Reshaping a minibinder against hypoxic response protein 1

The target is archaeal hypoxic response protein 1, possibly a single domain of it: MKVKDFMSKKIVSLDINSKLEEVARVMGERRIGSIVITEEGKPKGIITERDMVIKVIAKGLDYRNLKAKDIMSYPLITINKERSLEEAAEVMLTKGIRRLIVMDEKGEMVGIITTSDLARSLAKEENLLLRAIAMYYEEGY

The starting binder is a 69-residue miniprotein: QRSSRRFREELREEAREFEEILKRIKESEDDNEDDDNDENDDADRMFTRRIIVLIRMLKRLKRLFKELQ

The two are predicted to dock like this:
Amino acid sequence: MKVKDFMSKKIVSLDINSKLEEVARVMGERRIGSIVITEEGKPKGIITERDMVIKVIAKGLDYRNLKAKDIMSYPLITINKERSLEEAAEVMLTKGIRRLIVMDEKGEMVGIITTSDLARSLAKEENLLLRAIAMYYEEGY
Amino acid sequence: QRSSRRFREELREEAREFEEILKRIKESEDDNEDDDNDENDDADRMFTRRIIVLIRMLKRLKRLFKELQ
């Protein structure tokens, strides 16, 4: 089971100089919990809904004075698309994060994988395996 | 040269454990992605550890099933 087989290929990004208002608006309009922040088209950081709460609202900062670069988490924590789901989960656990940016061999961003993606994918794999096991036993081996 | 009955029992037991852990993940996994709740940091780590356990159990189940064939 490889990261590329379970990752989301829909990546929403905004420029590093975008106003934080726009970041929040895009999160709400697209119903997404994270946005990749780019500089000259290259991924540099990420902003999550939790970042908005912790880094802005909880600190009493005026979001209208902030840009994406002021809040983003950097450097990006990434994984190659050819790595296993176990490797992805280990990175998430070790770093205390719930999502990874997926890169190809050329260093291009190709997706995002989350703990929720892993959980849903394991549920699908379980159904297939358990049905195969049940059918095998029913044939009277 | 293990008995086929014992091997089948191990496979069933592992599959039941897998399903039980997965049920607990589904009960704690909620609706919308990317919910990083501060009050549940320990729960988030437990969620991720359960995912790792499930991945390892799935590998074992696949290996055991292949040996049956």
């Amino acid at each position: 089971m490889k990261v590329k087989d379970f990752m989301s290929k829909k990546i929403v990004s905004l420029d590093i100089n975008s106003k934080l208002e726009e970041v929040a608006r895009v999160m709400g309009e697209r119903r997404i919990g994270s946005i990749v922040i780019t500089e000259e088209g290259k991924p540099k950081g990420i902003i999550t809904e939790r970042d908005m709460v912790i880094k802005v609202i909880a600190k009493g900062l005026d979001y209208r004075n902030l840009k994406a670069k002021d809040i983003m988490s950097y450097p990006l924590i990434t994984i190659n698309k050819e790595r296993s789901l176990e490797e992805a989960a280990e990175v998430m656990l070790t770093k205390g994060i719930r999502r990874l940016i997926v890169m190809d061999e050329k260093g291009e961003m190709v997706g995002i994988i989350t703990t929720s993606d892993l959980a849903r994918s394991l549920a699908k794999e379980e159904n297939l395996l358990l049905r195969a096991i049940a059918m095998y036993y029913e044939e009277g081996y | 040269q293990r008995s086929s009955r014992r091997f089948r029992e191990e496979l069933r037991e592992e599959a039941r454990e897998f399903e039980e852990i997965l049920k607990r993940i589904k009960e704690s996994e909620d609706d919308n992605e990317d919910d990083d709740n501060d009050e549940n940091d320990d729960a988030d780590r437990m969620f991720t550890r359960r995912i790792i356990v499930l991945i390892r159990m799935l590998k074992r189940l696949k290996r055991l099933f292949k040996e049956l064939q």

The site is a largely helical face of the target, where nonpolar residues such as Leu93, Leu122 and Ile133 mix with glutamates, arginines and tyrosines. The binder has two helices joined by an acidic loop and begins without a reliable modelled placement. Every structure here is predicted, and every verdict on binding is computed from those structures rather than measured. Each mutant is built on the best design so far, the incumbent, and compared with it. Swaps always refer to binder residues.

The first mutant combines Arg8→Phe in helix 1, Asp36→His in the loop and Asp41→Asn in helix 2. The predicted effect is neutral. Phe8 rests against target Ala132 and Tyr136, His36 grazes target Thr48 and Arg99, and Asn41 finds no lasting partner. These contacts bring no clear advantage, so the starting design stays.

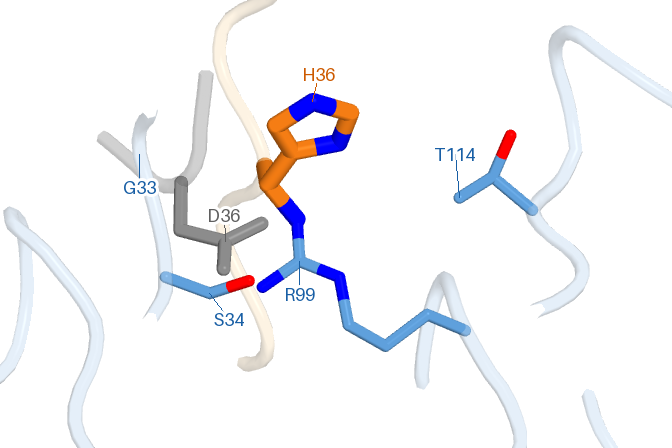
Asp36→His near target Gly33, Ser34, Arg99 and Thr114, with the old binder overlaid on the new pose, the old side chain gray, the new one orange and target residues blue. These views use one predicted model apiece and draw its polar contacts as dashes; only those that persist from model to model count as bonds in the text.

Next come Asp38→Glu in the loop and Ile55→Leu in helix 2, which leave predicted affinity about where it was. Both are conservative, one lengthening an acid and the other moving a branch. Neither design docks convincingly, so contacts offer no explanation.

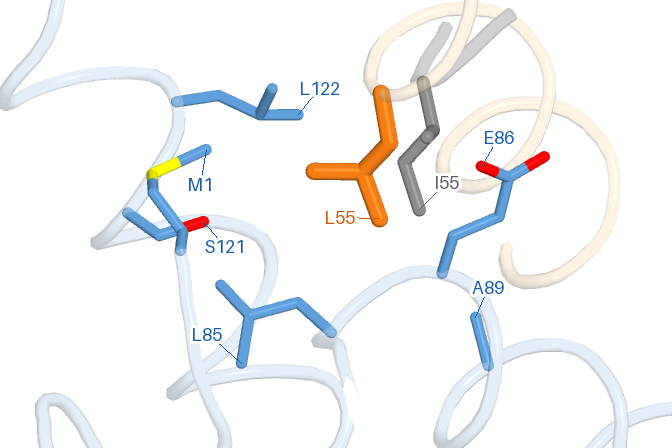
Ile55→Leu beside target Leu85, Glu86, Ala89 and Leu122.

With Arg12→Ala and Glu19→Lys in helix 1 and Asp36→Asn in the loop, the mutant performs much like the incumbent in silico. Removing two charges and reversing another leaves the placement uncertain, and the swaps are dropped.

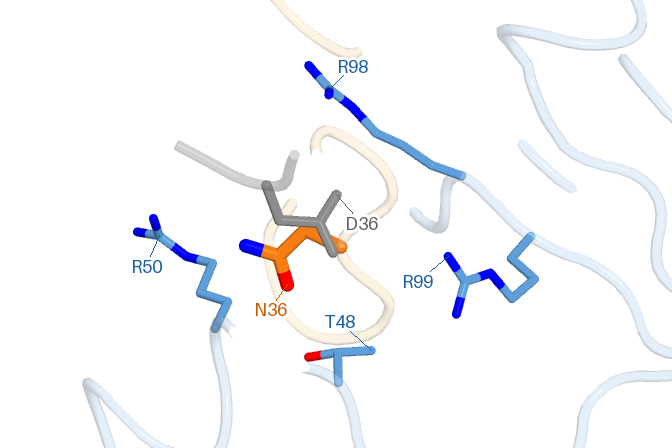
Asp36→Asn near target Thr48, Arg50, Arg98 and Arg99.

Glu29→Lys, at the end of helix 1, makes no appreciable difference to predicted binding. This charge reversal alone does not settle the binder onto the target, and it is not kept.

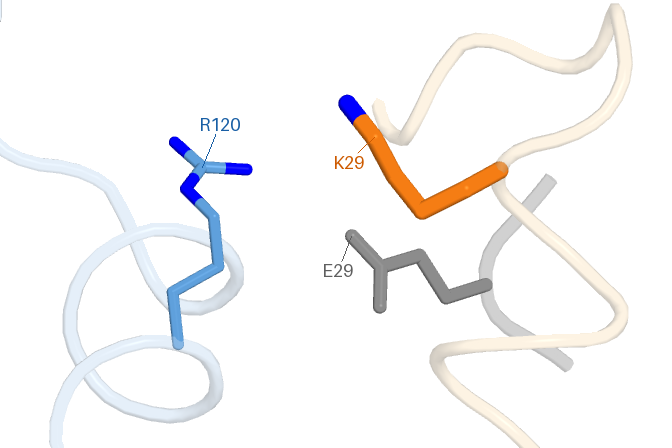
Glu29→Lys near target Arg120, with the old binder overlaid on the new pose.

Asp36→Gln in the loop and Leu58→Glu in helix 2 are together expected to reduce affinity. Neither design has a dependable pose, so contacts cannot say why. Charging a leucine position may spoil the helix's nonpolar face, but the pair is discarded without isolating the cause.

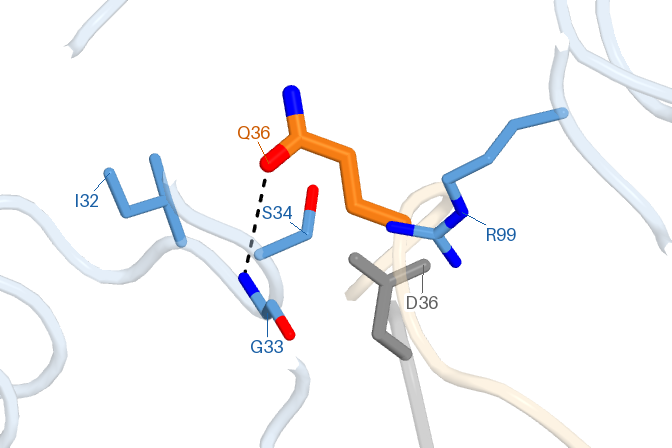
Asp36→Gln near target Ile32, Gly33, Ser34 and Arg99, with the old binder overlaid on the new pose.

The next mutant carries Glu29→Leu, Asn37→Glu in the loop and Phe47→Leu in helix 2. It outperforms the starting design in silico and becomes the incumbent. The binder now has a defined placement, with Leu29 against target Ser116, Leu47 brushing target Thr115 and Glu37 making no persistent contact. The leucines may help the helices seat, though such modest contacts hardly explain the gain or single out a swap.

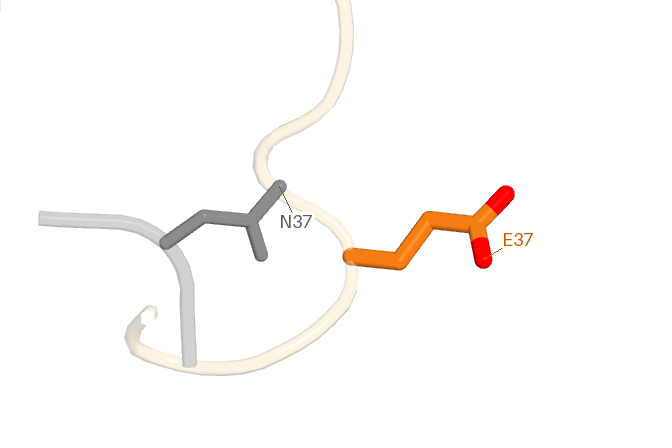
Asn37→Glu, with no target residue close enough to be drawn.

Ile52→Lys and Phe65→Met, both in helix 2, are predicted to make binding much weaker. In the incumbent, Ile52 covers target Ala89, while Phe65 lies among target Leu129, Ala132, Ile133 and Tyr136. Lysine brings charge to a nonpolar contact, and methionine replaces a broad ring with a flexible chain. Either could explain why the pose becomes uncertain, and both are rejected.

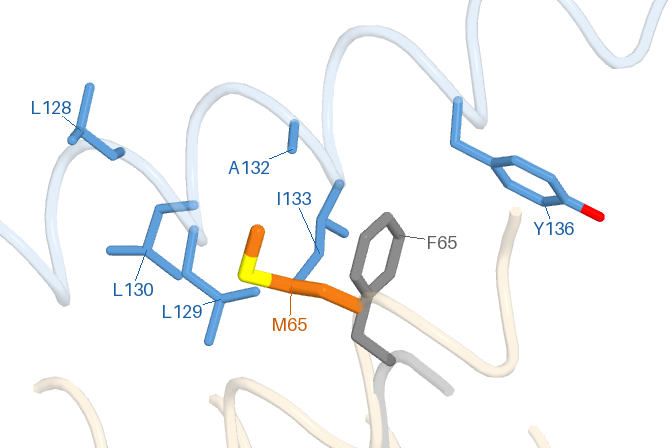
Phe65→Met among target Leu129, Ala132, Ile133 and Tyr136, with the mutant overlaid on the earlier pose.

For Leu29→Phe with Lys62→Glu in helix 2, the predicted effect is strongly negative. Leu29 had touched target Ser116, and Lys62 had formed a salt bridge with target Glu125. The mutant has no trustworthy placement, perhaps because acid would now face acid, although the bulkier ring at 29 may also interfere. The incumbent stands.

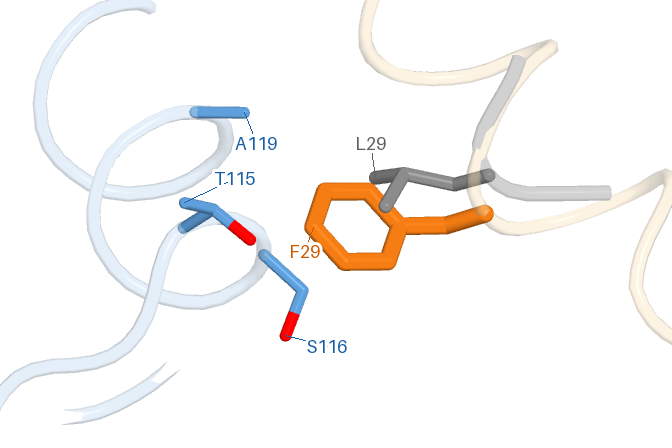
Leu29→Phe near target Thr115, Ser116 and Ala119, with the mutant overlaid on the earlier pose.

A mutant with Arg2→Asp and Arg8→Ser in helix 1, plus Ile52→Phe, is far less likely to bind, by the model. Arg2 had no regular partner, Arg8 leaned on target Tyr137, and Ile52 met target Ala89. Phenylalanine may be too large for that spot, or serine may offer the tyrosine too little. With the docking now unresolved, the cause stays open and nothing is retained.

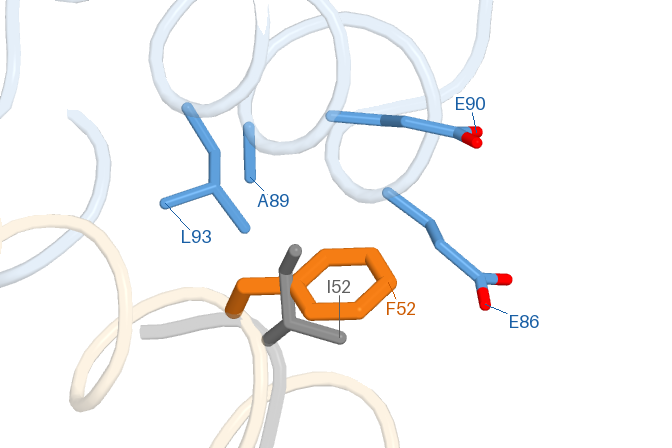
Ile52→Phe beside target Glu86, Ala89, Glu90 and Leu93.

Pairing Glu19→Phe with Glu39→Asp, at the start of helix 2, gives a mutant that underperforms in silico. Glu19 sat close to the like charge of target Glu126, while Glu39 formed a salt bridge with target Arg50. Phenylalanine removes the repulsion but cannot hydrogen bond with the acid, and the shorter aspartate may miss the arginine. No clear pose survives to test either idea, and the pair is dropped.

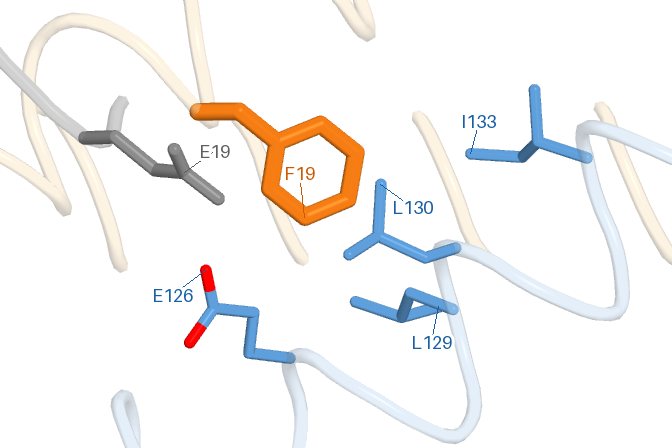
Glu19→Phe near target Glu126, Leu129, Leu130 and Ile133.

Gln1→Met at the amino terminus and Leu61→Phe in helix 2 are expected to reduce affinity. Gln1 hydrogen bonded to the backbone of target Tyr141, and Leu61 lightly touched target Glu126 and Leu129. Methionine lacks glutamine's amide, and a ring at 61 may crowd the interface. The placement turns doubtful, and neither swap is kept.

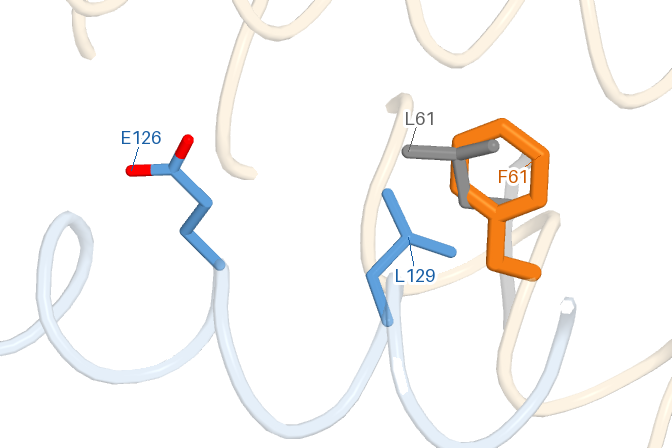
Leu61→Phe beside target Glu126 and Leu129.

With Ile25→Lys in helix 1 and Leu68→Asn at the end of helix 2, the binder is predicted to bind far more weakly. Ile25 only skimmed target Ala119, but Leu68 nestled against target Tyr136 and Tyr137, with a backbone hydrogen bond to Tyr136. Both swaps put polar groups at nonpolar contacts, a plausible reason for the lost pose, and both are rejected.

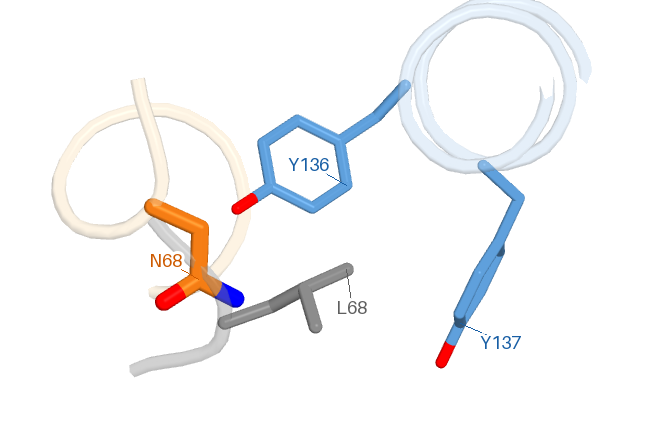
Leu68→Asn beside target Tyr136 and Tyr137, with the mutant overlaid on the earlier pose.

Arg56→Asp in helix 2, together with Leu68→Gln, underperforms by a wide margin in silico. Arg56 lay at the edge of target Glu90, which aspartate could repel, and glutamine again offers the tyrosines an amide in place of leucine. The mutant cannot be placed reliably and is discarded. The shared losses suggest that position 68 prefers a hydrophobe, although neither mutant changes it alone.

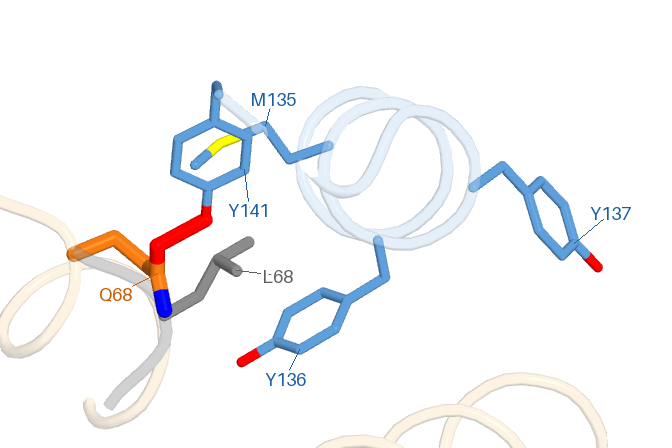
Leu68→Gln near target Met135, Tyr136, Tyr137 and Tyr141.

The predicted effect of Lys59→Tyr and Lys62→His, a turn apart on helix 2, is negative. Lys59 touched target Met1 and paired with target Glu86, while Lys62 paired with target Glu125. Tyrosine and mostly neutral histidine are poor substitutes in salt bridges, which may explain the ill-defined docking. The lysines stay.

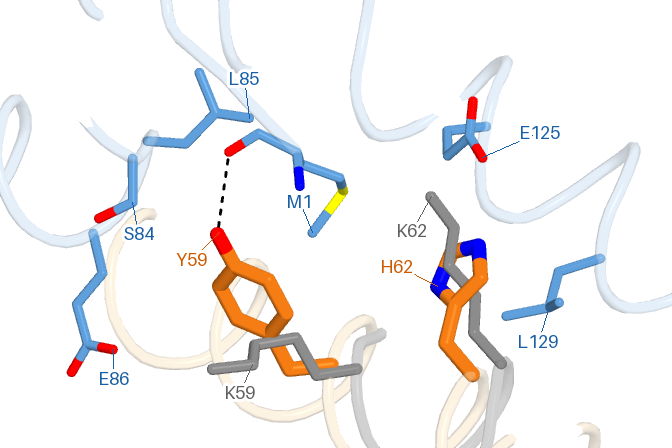
Lys59→Tyr and Lys62→His near target Met1, Glu86, Glu125 and Leu129.

Phe18→Lys in helix 1 and Leu54→Glu in helix 2 make the binder less likely to bind, by the model. Both original residues pressed on target Leu122, with Phe18 also reaching target Glu126. Burying charged groups around that leucine would probably be costly. The pose loses definition, and the incumbent is unchanged.

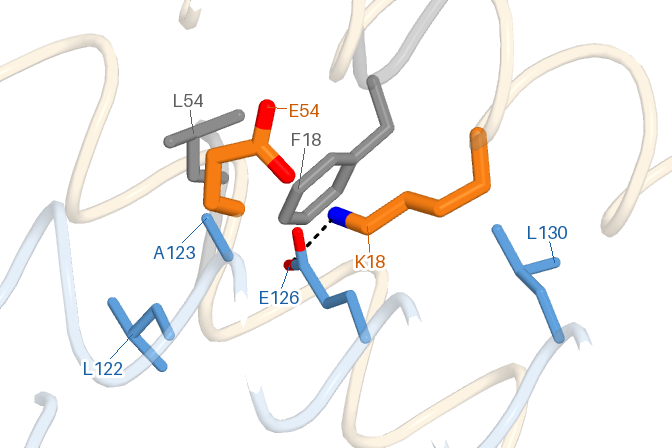
Phe18→Lys and Leu54→Glu around target Leu122, Ala123, Glu126 and Leu130.

Glu19→His, on its own, is expected to enhance affinity. Where glutamate faced the like charge of target Glu126, histidine lies against that residue and hydrogen bonds to it. Gaining a polar partner while shedding repulsion is a likely reason, and something the earlier phenylalanine could not offer. Lysine was tried here only with other swaps, before the binder had a stable placement.

The surrounding fit shifts too. Binder Leu22 gains contact with target Leu122 and Glu126, and binder Leu61 settles onto target Leu129. Binder Ala15, Leu29 and Leu58 let go of target Leu130, Ser116 and Glu126, respectively. This mutant becomes the incumbent.

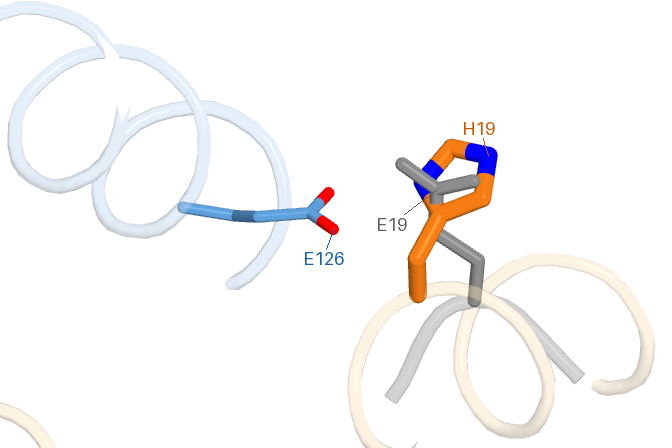
Glu19→His beside target Glu126.

Thr48→Leu and Ile55→Leu, both in helix 2, give a mutant predicted to bind more tightly. Thr48 touched target Ala89 and Leu93, and leucine keeps these while extending to target Met92 and Thr115. Leu55 retains isoleucine's target partners, Leu85, Glu86 and Leu122, and binder Ile51 shifts from target Thr115 to Leu122. Fuller nonpolar coverage at 48 is a reasonable explanation, but it is not tested alone. Both swaps are carried forward.

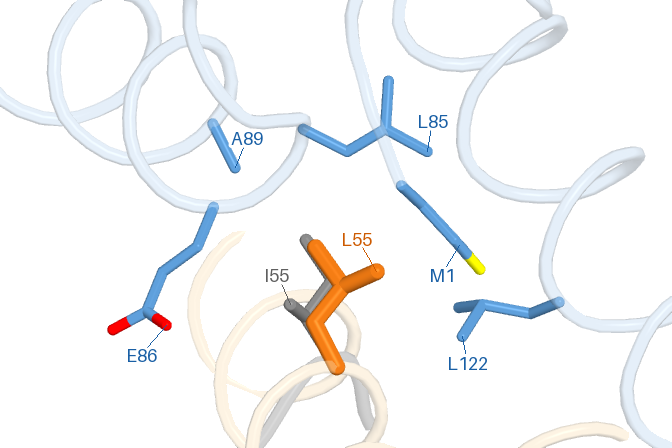
Ile55→Leu among target Met1, Leu85, Glu86, Ala89 and Leu122.

Asp36→Glu leaves the binder about as likely to bind, by the model. Aspartate sat near the like charge of target Glu49, whereas glutamate rests on target Arg98 and makes a backbone hydrogen bond with it. The new contacts look favorable, but a flexible loop may pay for them in lost freedom. Asp36 stays.

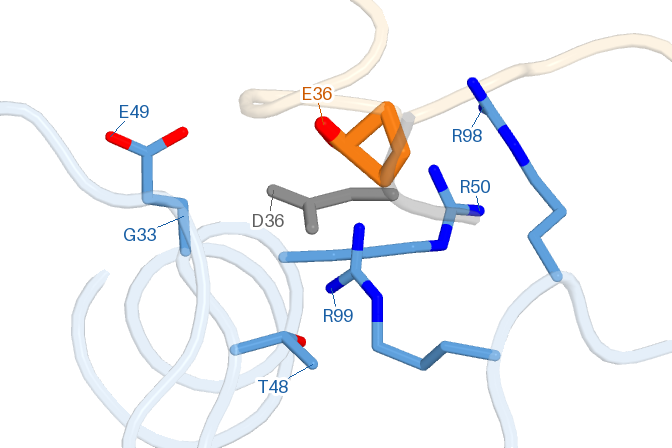
Asp36→Glu near target Glu49, Arg50, Arg98 and Arg99.

For Arg8→Asp with Asp44→Leu in helix 2, the predicted effect is positive. Asp8 keeps arginine's contact with target Tyr137 and adds a hydrogen bond. Leu44 gives up aspartate's salt bridge with target Arg98 but still lies along that residue and spreads onto target Gly96 and Ile97. Broader packing may outweigh an exposed ion pair, though the credit cannot be divided between the swaps. Both join the incumbent.

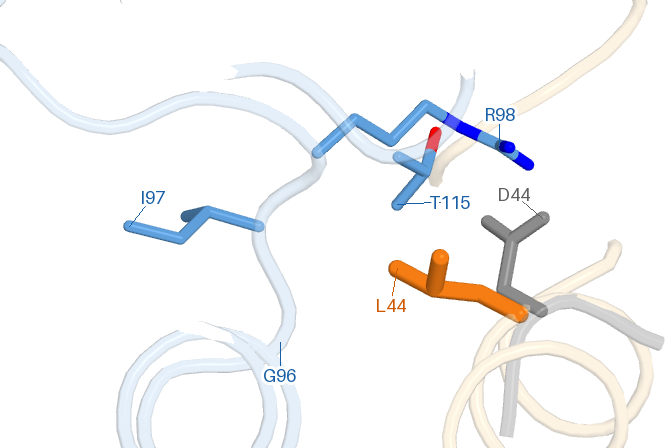
Asp44→Leu beside target Gly96, Ile97, Arg98 and Thr115.

That mutant is the best design overall, with a confidently modelled interface and far stronger predicted binding than the start. It carries Arg8→Asp, Glu19→His, Glu29→Leu, Asn37→Glu, Asp44→Leu, Phe47→Leu, Thr48→Leu and Ile55→Leu.

Its sequence is: QRSSRRFDEELREEAREFHEILKRIKESLDDNEDDDEDENDDALRMLLRRIIVLLRMLKRLKRLFKELQ

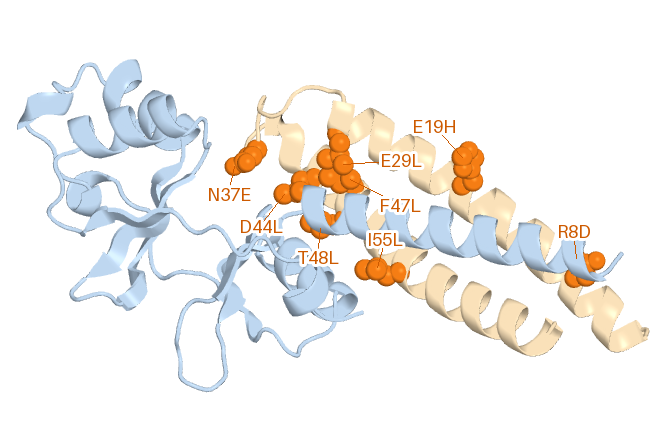
The whole final complex, with the target pale blue, the binder pale orange and side chains that differ from the start as orange spheres.

For this target, the predictions favor a long nonpolar stripe on helix 2, supported by helix 1. Binder leucines at 44, 47 and 48 cover the region from target Met92 to Arg98, along with Thr115, and Ile52 suits target Ala89. Binder Phe18, Leu22, Ile51, Leu54 and Leu55 surround target Leu122. Farther along, binder Phe65 supplies a ring for target Leu129, Ala132, Ile133 and Tyr136, while Leu68 adds aliphatic cover on that tyrosine.

Around this stripe, the predictions favor complementary polar groups. Binder Arg56, Lys59 and Lys62 provide positive charge for target Glu86, Glu90 and Glu125, and binder Asp38 answers target Arg50. Hydrogen bonds run from binder His19 to target Glu126 and from binder Asp8 to target Tyr137.

The predictions disfavor acids facing the target's glutamates, loss of the lysine salt bridges, polar or charged groups in the stripe, and added aromatic bulk at binder positions 29, 52 and 61, while changes at loop position 36 show no benefit. Apart from the gain with His19, these preferences rest mostly on modelled contacts and combined swaps, so they are firmer as a pattern than at any single position.